# Designing a minibinder against a rhodanese domain

An arginine stands out at this binding site, offering both a charged tip for pairing and a long stem for packing. It belongs to the target, a rhodanese domain-containing protein from a Hyphomicrobiaceae bacterium. The binder is a helical miniprotein of 66 residues.

Target sequence: MSTTAQIPDRVHPQEAHKLMQDAGLVLIDIRTEGEWMRSGIAEGAITLTAAGPEFVEHVLELLGNDKTKPFALICASGNRSAHVQRFMQAHGFTQAVNVVEGMTGGFGAGPGWILRGLPTVPYHHRRTG

Starting binder: QPYRKLNEKELREFLRKVKSLMDKYKASPEERELVMIDVLFFLVSISGGDEEFNENARIAKKILSQ

Backbone model:
Amino acid sequence: MSTTAQIPDRVHPQEAHKLMQDAGLVLIDIRTEGEWMRSGIAEGAITLTAAGPEFVEHVLELLGNDKTKPFALICASGNRSAHVQRFMQAHGFTQAVNVVEGMTGGFGAGPGWILRGLPTVPYHHRRTG
Amino acid sequence: QPYRKLNEKELREFLRKVKSLMDKYKASPEERELVMIDVLFFLVSISGGDEEFNENARIAKKILSQ
């Protein structure tokens, strides 16, 4: 049975981090640039704001044009990324995974990537405007 | 140049127009669900954070599910 790519539909930040290290899971931070600048980003994450008509195409390119490749979406608390996850699934990305708690967690969301002590790097915008 | 965000009145007007189009073309329940998925993605793209997104999503669900 071909269930070897069975990454759960939702994962906690520590699970996402482990899958990135062990299996090369692509992690996409869908927040705004201002949010990246304020909090930093997960080490190894790719920054791609969930905006505009080309978002799906950009994700596909990141996956080497393979919609079956697993990838994870992270936002601040997990809520926005859950909706983007459903959007991507409707576009045939059946292995889209939501990182619950997000980067910063919050009221009711849990601690998040940062408070769980997982590695982060600063974000420095390269082109503004 | 920066795109301006919709205020609440503009968002409600946009959503009512989306609803009206679905009604005009007699969109099926399945088609309406797909439209909702697209609208929620649009709201992610125009919201500056969780609080704004959550409120905009609540409004959209109310208007489009009438």

The arginine is target R80. From binder helix 3, D50 pairs with it, F53 lies against it and target H83, and N54 hydrogen-bonds to target N79. Binder helix 2 lays I37, L40, F41, V44 and S45 across a largely nonpolar surface that includes target F55, V84 and F87.

Every structure and change in binding here is computed, not measured. Each round makes substitutions in the working design, the best binder so far.

## Round 1: F53L

Binder F53, in helix 3, rests against target R80 and H83. Under F53L, predicted binding to the target is worse, so phenylalanine stays. Leucine reaches both partners, while binder V44 gains target H83 and binder S45 loses target A51. A flat ring probably fits against arginine and histidine better than a smaller, branched chain.

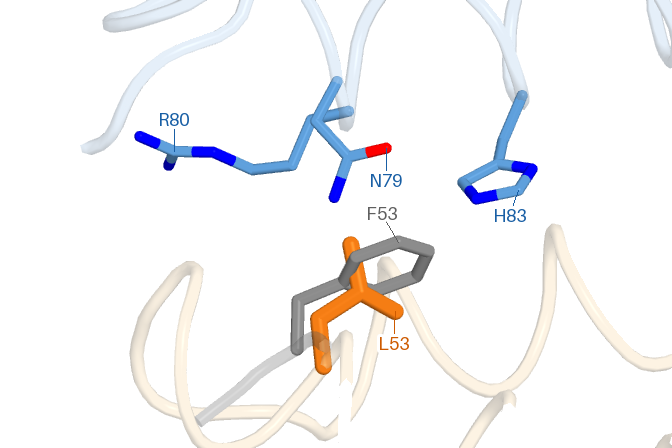
F53L beside target N79, R80 and H83, with the old side chain gray, the new one orange and target residues blue. Throughout, dashed lines are the polar contacts of just the one model drawn; the text counts only contacts that most of the models share.

## Round 2: G48M/F53Y/K61P

Binder loop residue G48 grazes target E35; in helix 3, F53 meets target R80 and H83, and K61 brushes that histidine. Checked in silico, G48M/F53Y/K61P looks like a downgrade and is dropped. Tyrosine keeps both partners, adding contact with target N79 and a hydrogen bond to H83. Methionine grazes target T32, and proline has no steady partner. Proline may disrupt the helix, but its effect is not isolated.

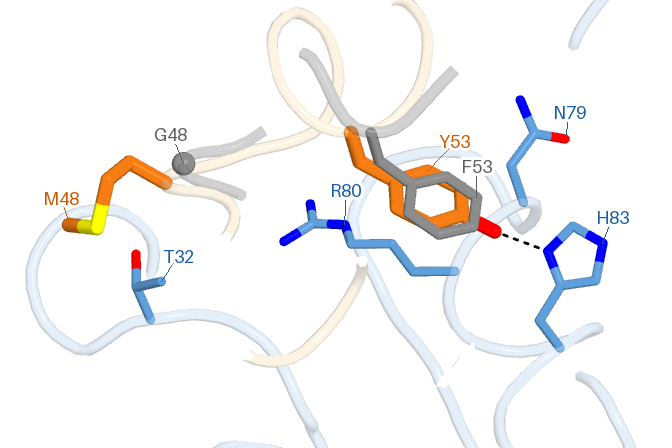
F53Y and G48M with target T32, N79, R80 and H83.

## Round 3: I37D/G48N/N54K

Binder I37, in helix 2, covers target F87 and A90, while G48 skims target E35 and N54 hydrogen-bonds to target N79. There is reason to expect that I37D/G48N/N54K makes binding far weaker, and it is discarded. The binder can no longer be placed reliably. A charge against nonpolar side chains is a plausible cause, though any of the three could contribute.

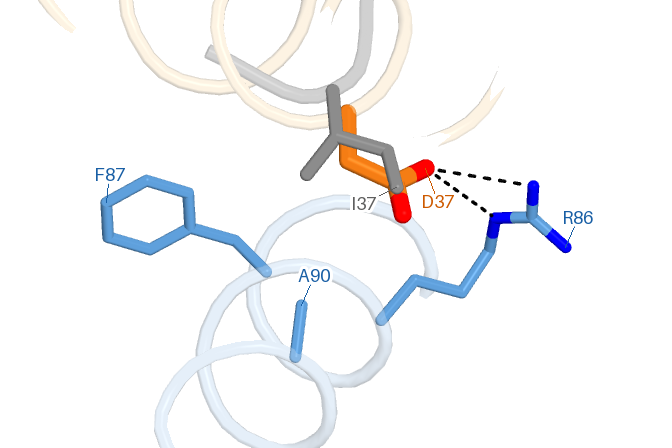
I37D with target R86, F87 and A90.

## Round 4: G49W

Binder G49, in the loop before helix 3, lightly touches target E35 and R80. What is modeled here is G49W, and it appears to impair binding severely, so glycine remains. No convincing bound arrangement emerges. Tryptophan may be too bulky here, or the turn may need glycine's backbone freedom.

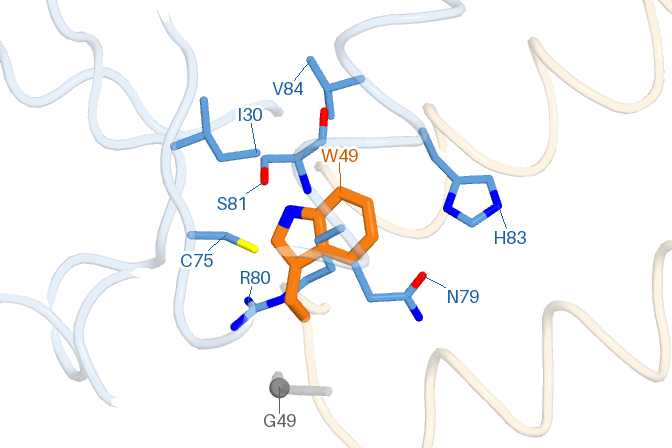
G49W laid onto the earlier design's pose, among target residues including N79, R80, S81 and H83.

## Round 5: A27L/I63Y

Neither binder A27, in a loop, nor I63, in helix 3, has a steady target contact. Carrying A27L/I63Y, the binder is predicted to interact more strongly than the working design does, and both substitutions are kept. The new side chains also lack steady partners, but binder S45 gains a hydrogen bond to the backbone of target G52. Any benefit is presumably indirect and cannot be assigned to either substitution.

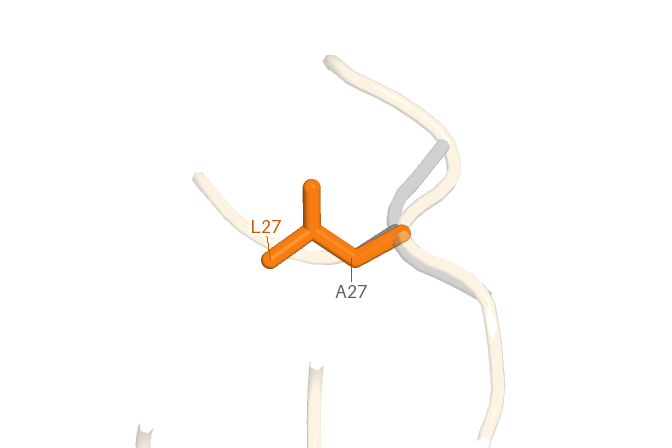
A27L, with the old binder laid onto the new pose and no target residue close enough to draw.

## Round 6: N54T

Binder N54 hydrogen-bonds from helix 3 to target N79. Under N54T, computed binding is worse, so asparagine stays. Threonine preserves that bond, and binder I37 and F53 pick up target A90 and N79, respectively. However, binder S45 loses its bond to target G52. That loss, or the poor fit of a beta-branched residue in a helix, may outweigh the added packing.

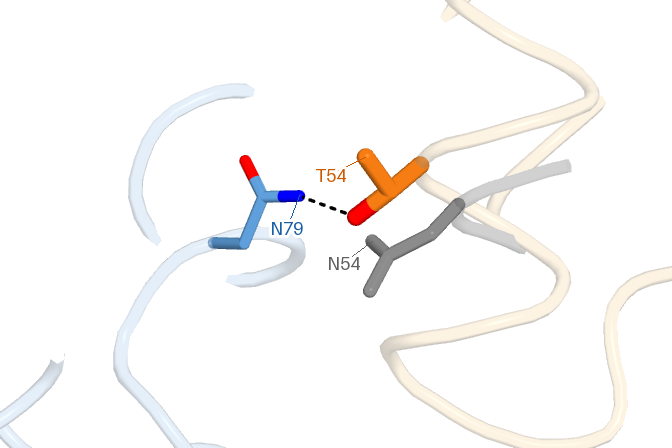
N54T beside target N79.

## Round 7: E33Q/D50L

Binder E33, in helix 2, forms a salt bridge with target R86. Binder D50 forms another with target R80 and hydrogen-bonds to target S77. Checked in silico, E33Q/D50L looks like a major downgrade and is rejected. The binder's position becomes uncertain. Both arginines lose their acidic partners, a likely cause, although the two losses cannot be weighed separately.

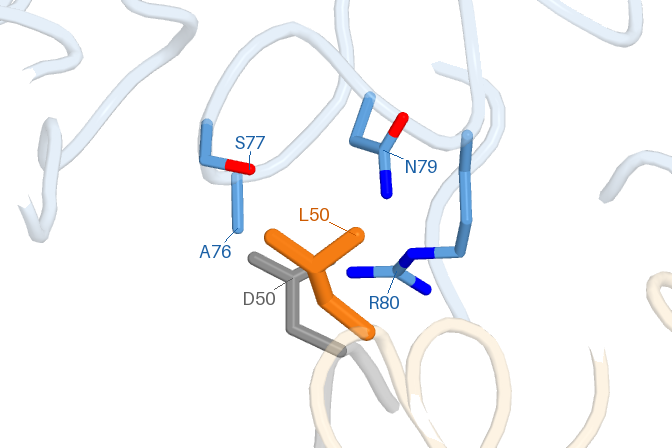
D50L laid onto the earlier design's pose, with target A76, S77, N79 and R80.

## Round 8: E33I

Binder E33, the partner of target R86, now changes alone. There is reason to expect that E33I makes binding much weaker, so glutamate is retained. The model yields no dependable complex. Isoleucine cannot pair with arginine, which suggests that this salt bridge matters even with binder D50 intact.

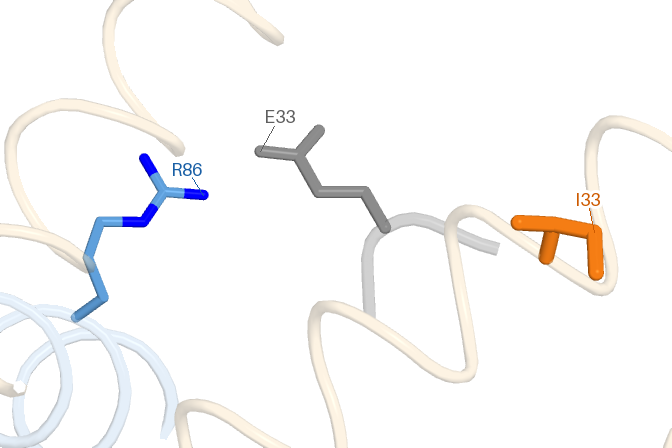
E33I laid onto the earlier design's pose, beside target R86.

## Round 9: S47A/F53S

Binder loop residue S47 just reaches target T32, while F53 lies against target R80 and H83. Modeled together, S47A/F53S appears to impair binding greatly and is set aside. The new contacts cannot be read with confidence. Losing the ring is the likelier cause, given round 1, but S47A is not tested alone.

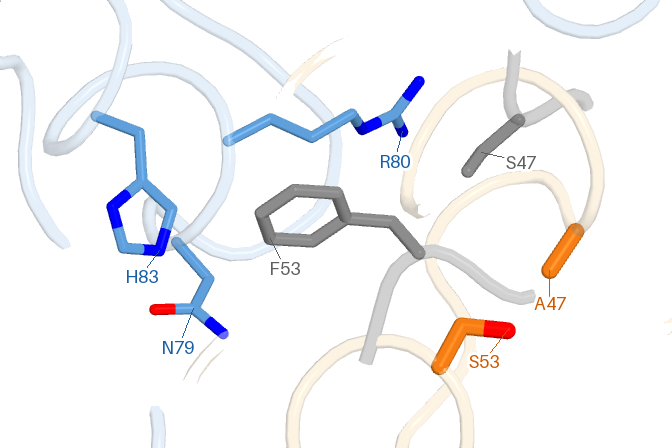
F53S and S47A, with target N79, R80 and H83.

## Round 10: F41N

Binder F41, in helix 2, nestles among target A50, F55, V84 and F87. Carrying F41N, the binder forms a far weaker predicted interaction than the working design, which stands. Asparagine retains only target F87, and the bond from binder S45 to target G52 disappears. A small polar amide seems unable to fill this hydrophobic patch.

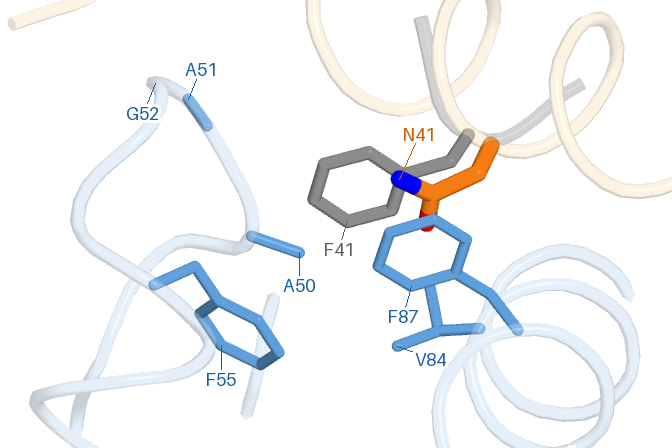
F41N with target A50, A51, G52, F55, V84 and F87.

## Round 11: Y3T/D50E/N54S

Binder Y3, in the N-terminal loop, leans on target G52 and P53. Binder D50 engages target S77 and R80, and binder N54 bonds to target N79. Under Y3T/D50E/N54S, modeled binding is worse, and none is kept.

Glutamate preserves the salt bridge but trades target S77 for packing and hydrogen bonding with N79, which serine now scarcely reaches. Threonine has no steady partner, and binder S45 loses its bond to target G52. Keeping the charge apparently does not make up for these combined changes.

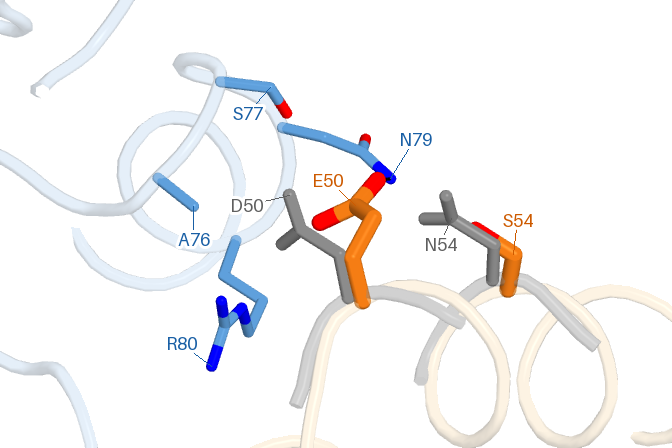
D50E and N54S with target A76, S77, N79 and R80.

## Round 12: L40M

Binder L40, in helix 2, sits against target H83. Checked in silico, L40M looks like an upgrade and joins the working design. Methionine touches the same histidine, while binder F41 loses contact with target V84. The contacts do not explain the gain; perhaps a flexible, unbranched chain settles more comfortably against the ring.

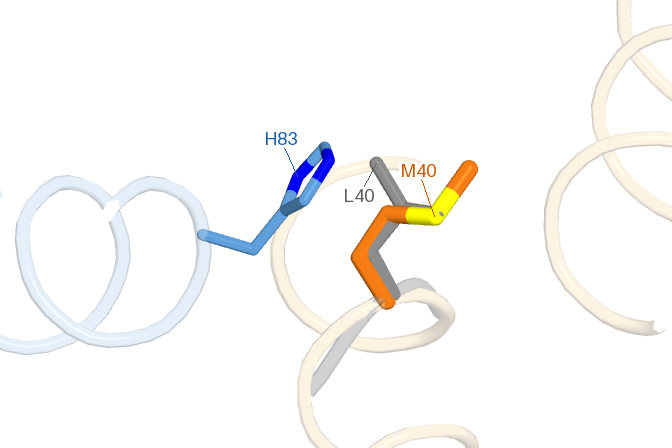
L40M beside target H83.

## Round 13: Q1S/K61E/K62E

Binder Q1, at the N-terminus, brushes target A51, while binder K61 and K62, in helix 3, have no steady partners. There is reason to expect that Q1S/K61E/K62E makes binding stronger, and all three carry forward. None of the new residues holds a target contact, though binder F41 regains target V84. A more negative binder may suit the site's arginines at a distance, but no substitution can be credited individually.

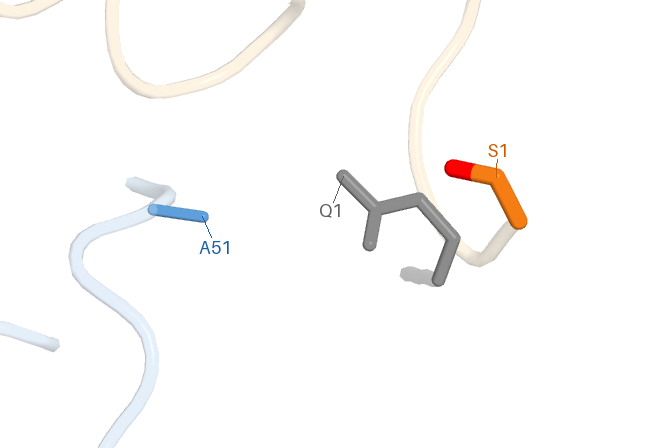
Q1S near target A51.

## Round 14: F41K/F53W

Binder F41 now contacts target A50, A51, F55, V84 and F87, and binder F53 still meets target R80 and H83. What is modeled here is F41K/F53W, and it appears to impair binding severely, so both phenylalanines stay. No trustworthy placement results. Burying lysine's charge is probably costly, consistent with round 10, and tryptophan may add crowding.

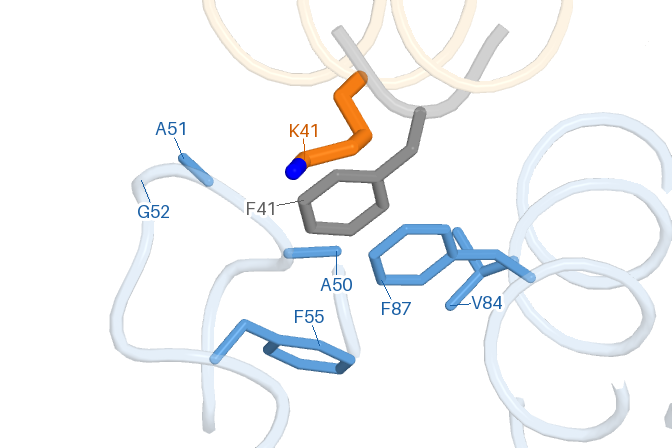
F41K with target A50, A51, G52, F55, V84 and F87.

## Round 15: D38Q/F53L

Binder D38, in helix 2, makes glancing contact with target F87, while F53 covers target R80 and H83. Carrying D38Q/F53L, the binder is predicted to interact far more weakly than the working design, and the pair is dropped. Its bound position is unresolved. F53L alone costs less in round 1, so D38Q may add harm, although the rest of the binder has also changed since then.

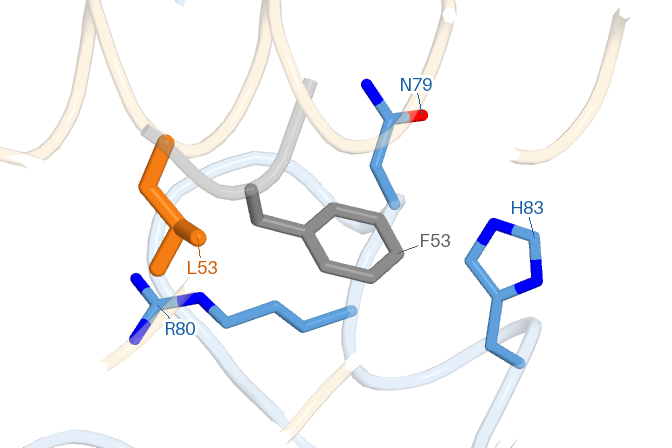
F53L with target N79, R80 and H83.

## Round 16: V44W/D50Y/N54H

Binder V44, in helix 2, fits against target R80 and V84, while binder D50 and N54 supply the polar links to target S77, R80 and N79. Under V44W/D50Y/N54H, predicted binding is far worse, and the working design is unchanged. The modeled complex is too uncertain to interpret. Three larger side chains probably crowd the arginine while removing its acidic partner.

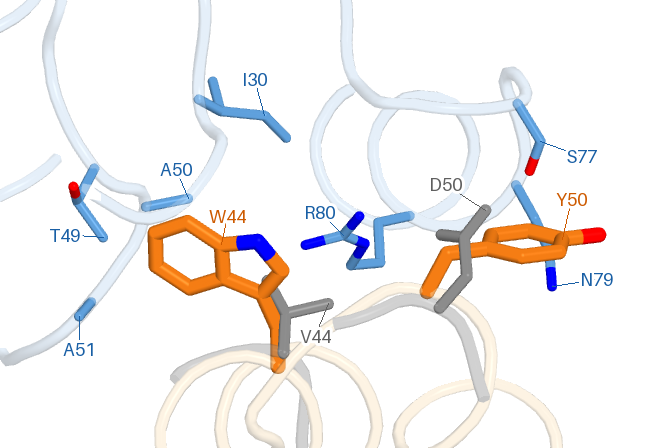
V44W and D50Y laid onto the earlier design's pose, among target residues including A50, A51, S77, N79 and R80.

## Round 17: F53D

Binder F53, lying against target R80 and H83, changes alone to aspartate. There is reason to expect that F53D makes binding much weaker, so it is not adopted. Aspartate touches target R80 and forms a salt bridge with it, but loses H83. A new charge pair apparently cannot replace a ring that spans both residues.

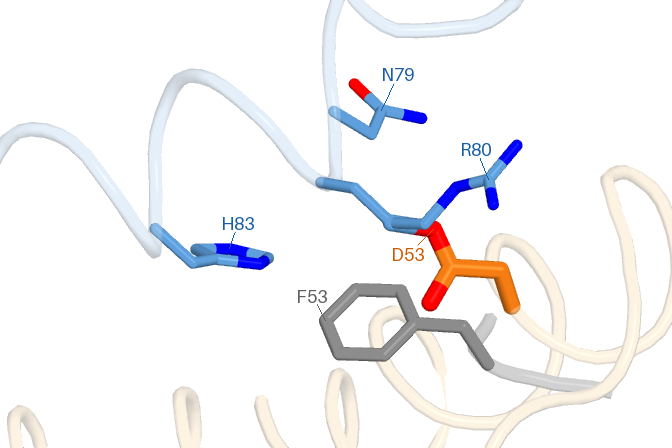
F53D with target N79, R80 and H83.

## The resulting design

The best design overall is the one from round 13, carrying Q1S/A27L/L40M/K61E/K62E/I63Y. Its predicted binding is far better than that of the starting binder, and its interface is modeled with confidence. Of the substituted residues, only M40 steadily touches the target.

Final binder: SPYRKLNEKELREFLRKVKSLMDKYKLSPEERELVMIDVMFFLVSISGGDEEFNENARIAEEYLSQ

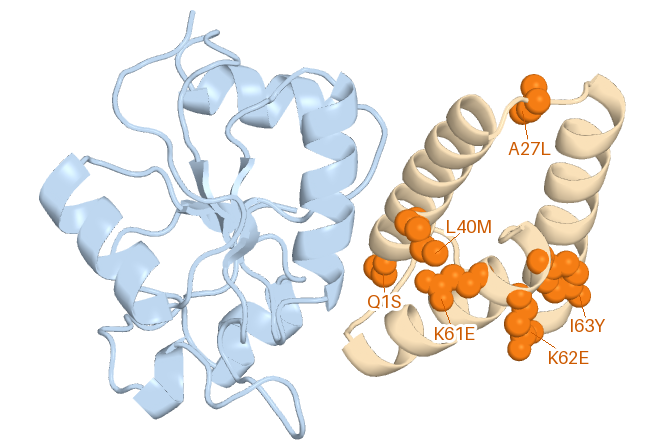
The whole final complex, with the target pale blue, the binder pale orange and side chains that differ from the start as orange spheres.

## What this target wants from a binder

The predictions favor a nonpolar face on binder helix 2, centered on phenylalanine at 41 against target A50, A51, F55, V84 and F87. Methionine is preferred to leucine at binder position 40, beside target H83. Binder I37 and V44 complete this face, though neither is varied alone. Binder Y3 rests on target G52, and S45 hydrogen-bonds to that glycine's backbone.

Around the target's arginines, the predictions favor both packing and polar pairing. The binder does best with phenylalanine at 53 across target R80 and H83, glutamate at 33 opposite target R86, and asparagine at 54 for target N79. Aspartate at 50 appears to suit target S77 and R80, although that evidence comes only from combined substitutions.

Positions outside the interface are worth exploring, since grouped substitutions there improve predicted binding. The predictions argue against polar or charged residues in the hydrophobic patch, a bulky replacement for binder G49, removal of the arginines' acidic partners, and trading the ring of binder F53 for a smaller side chain, even one that adds a salt bridge.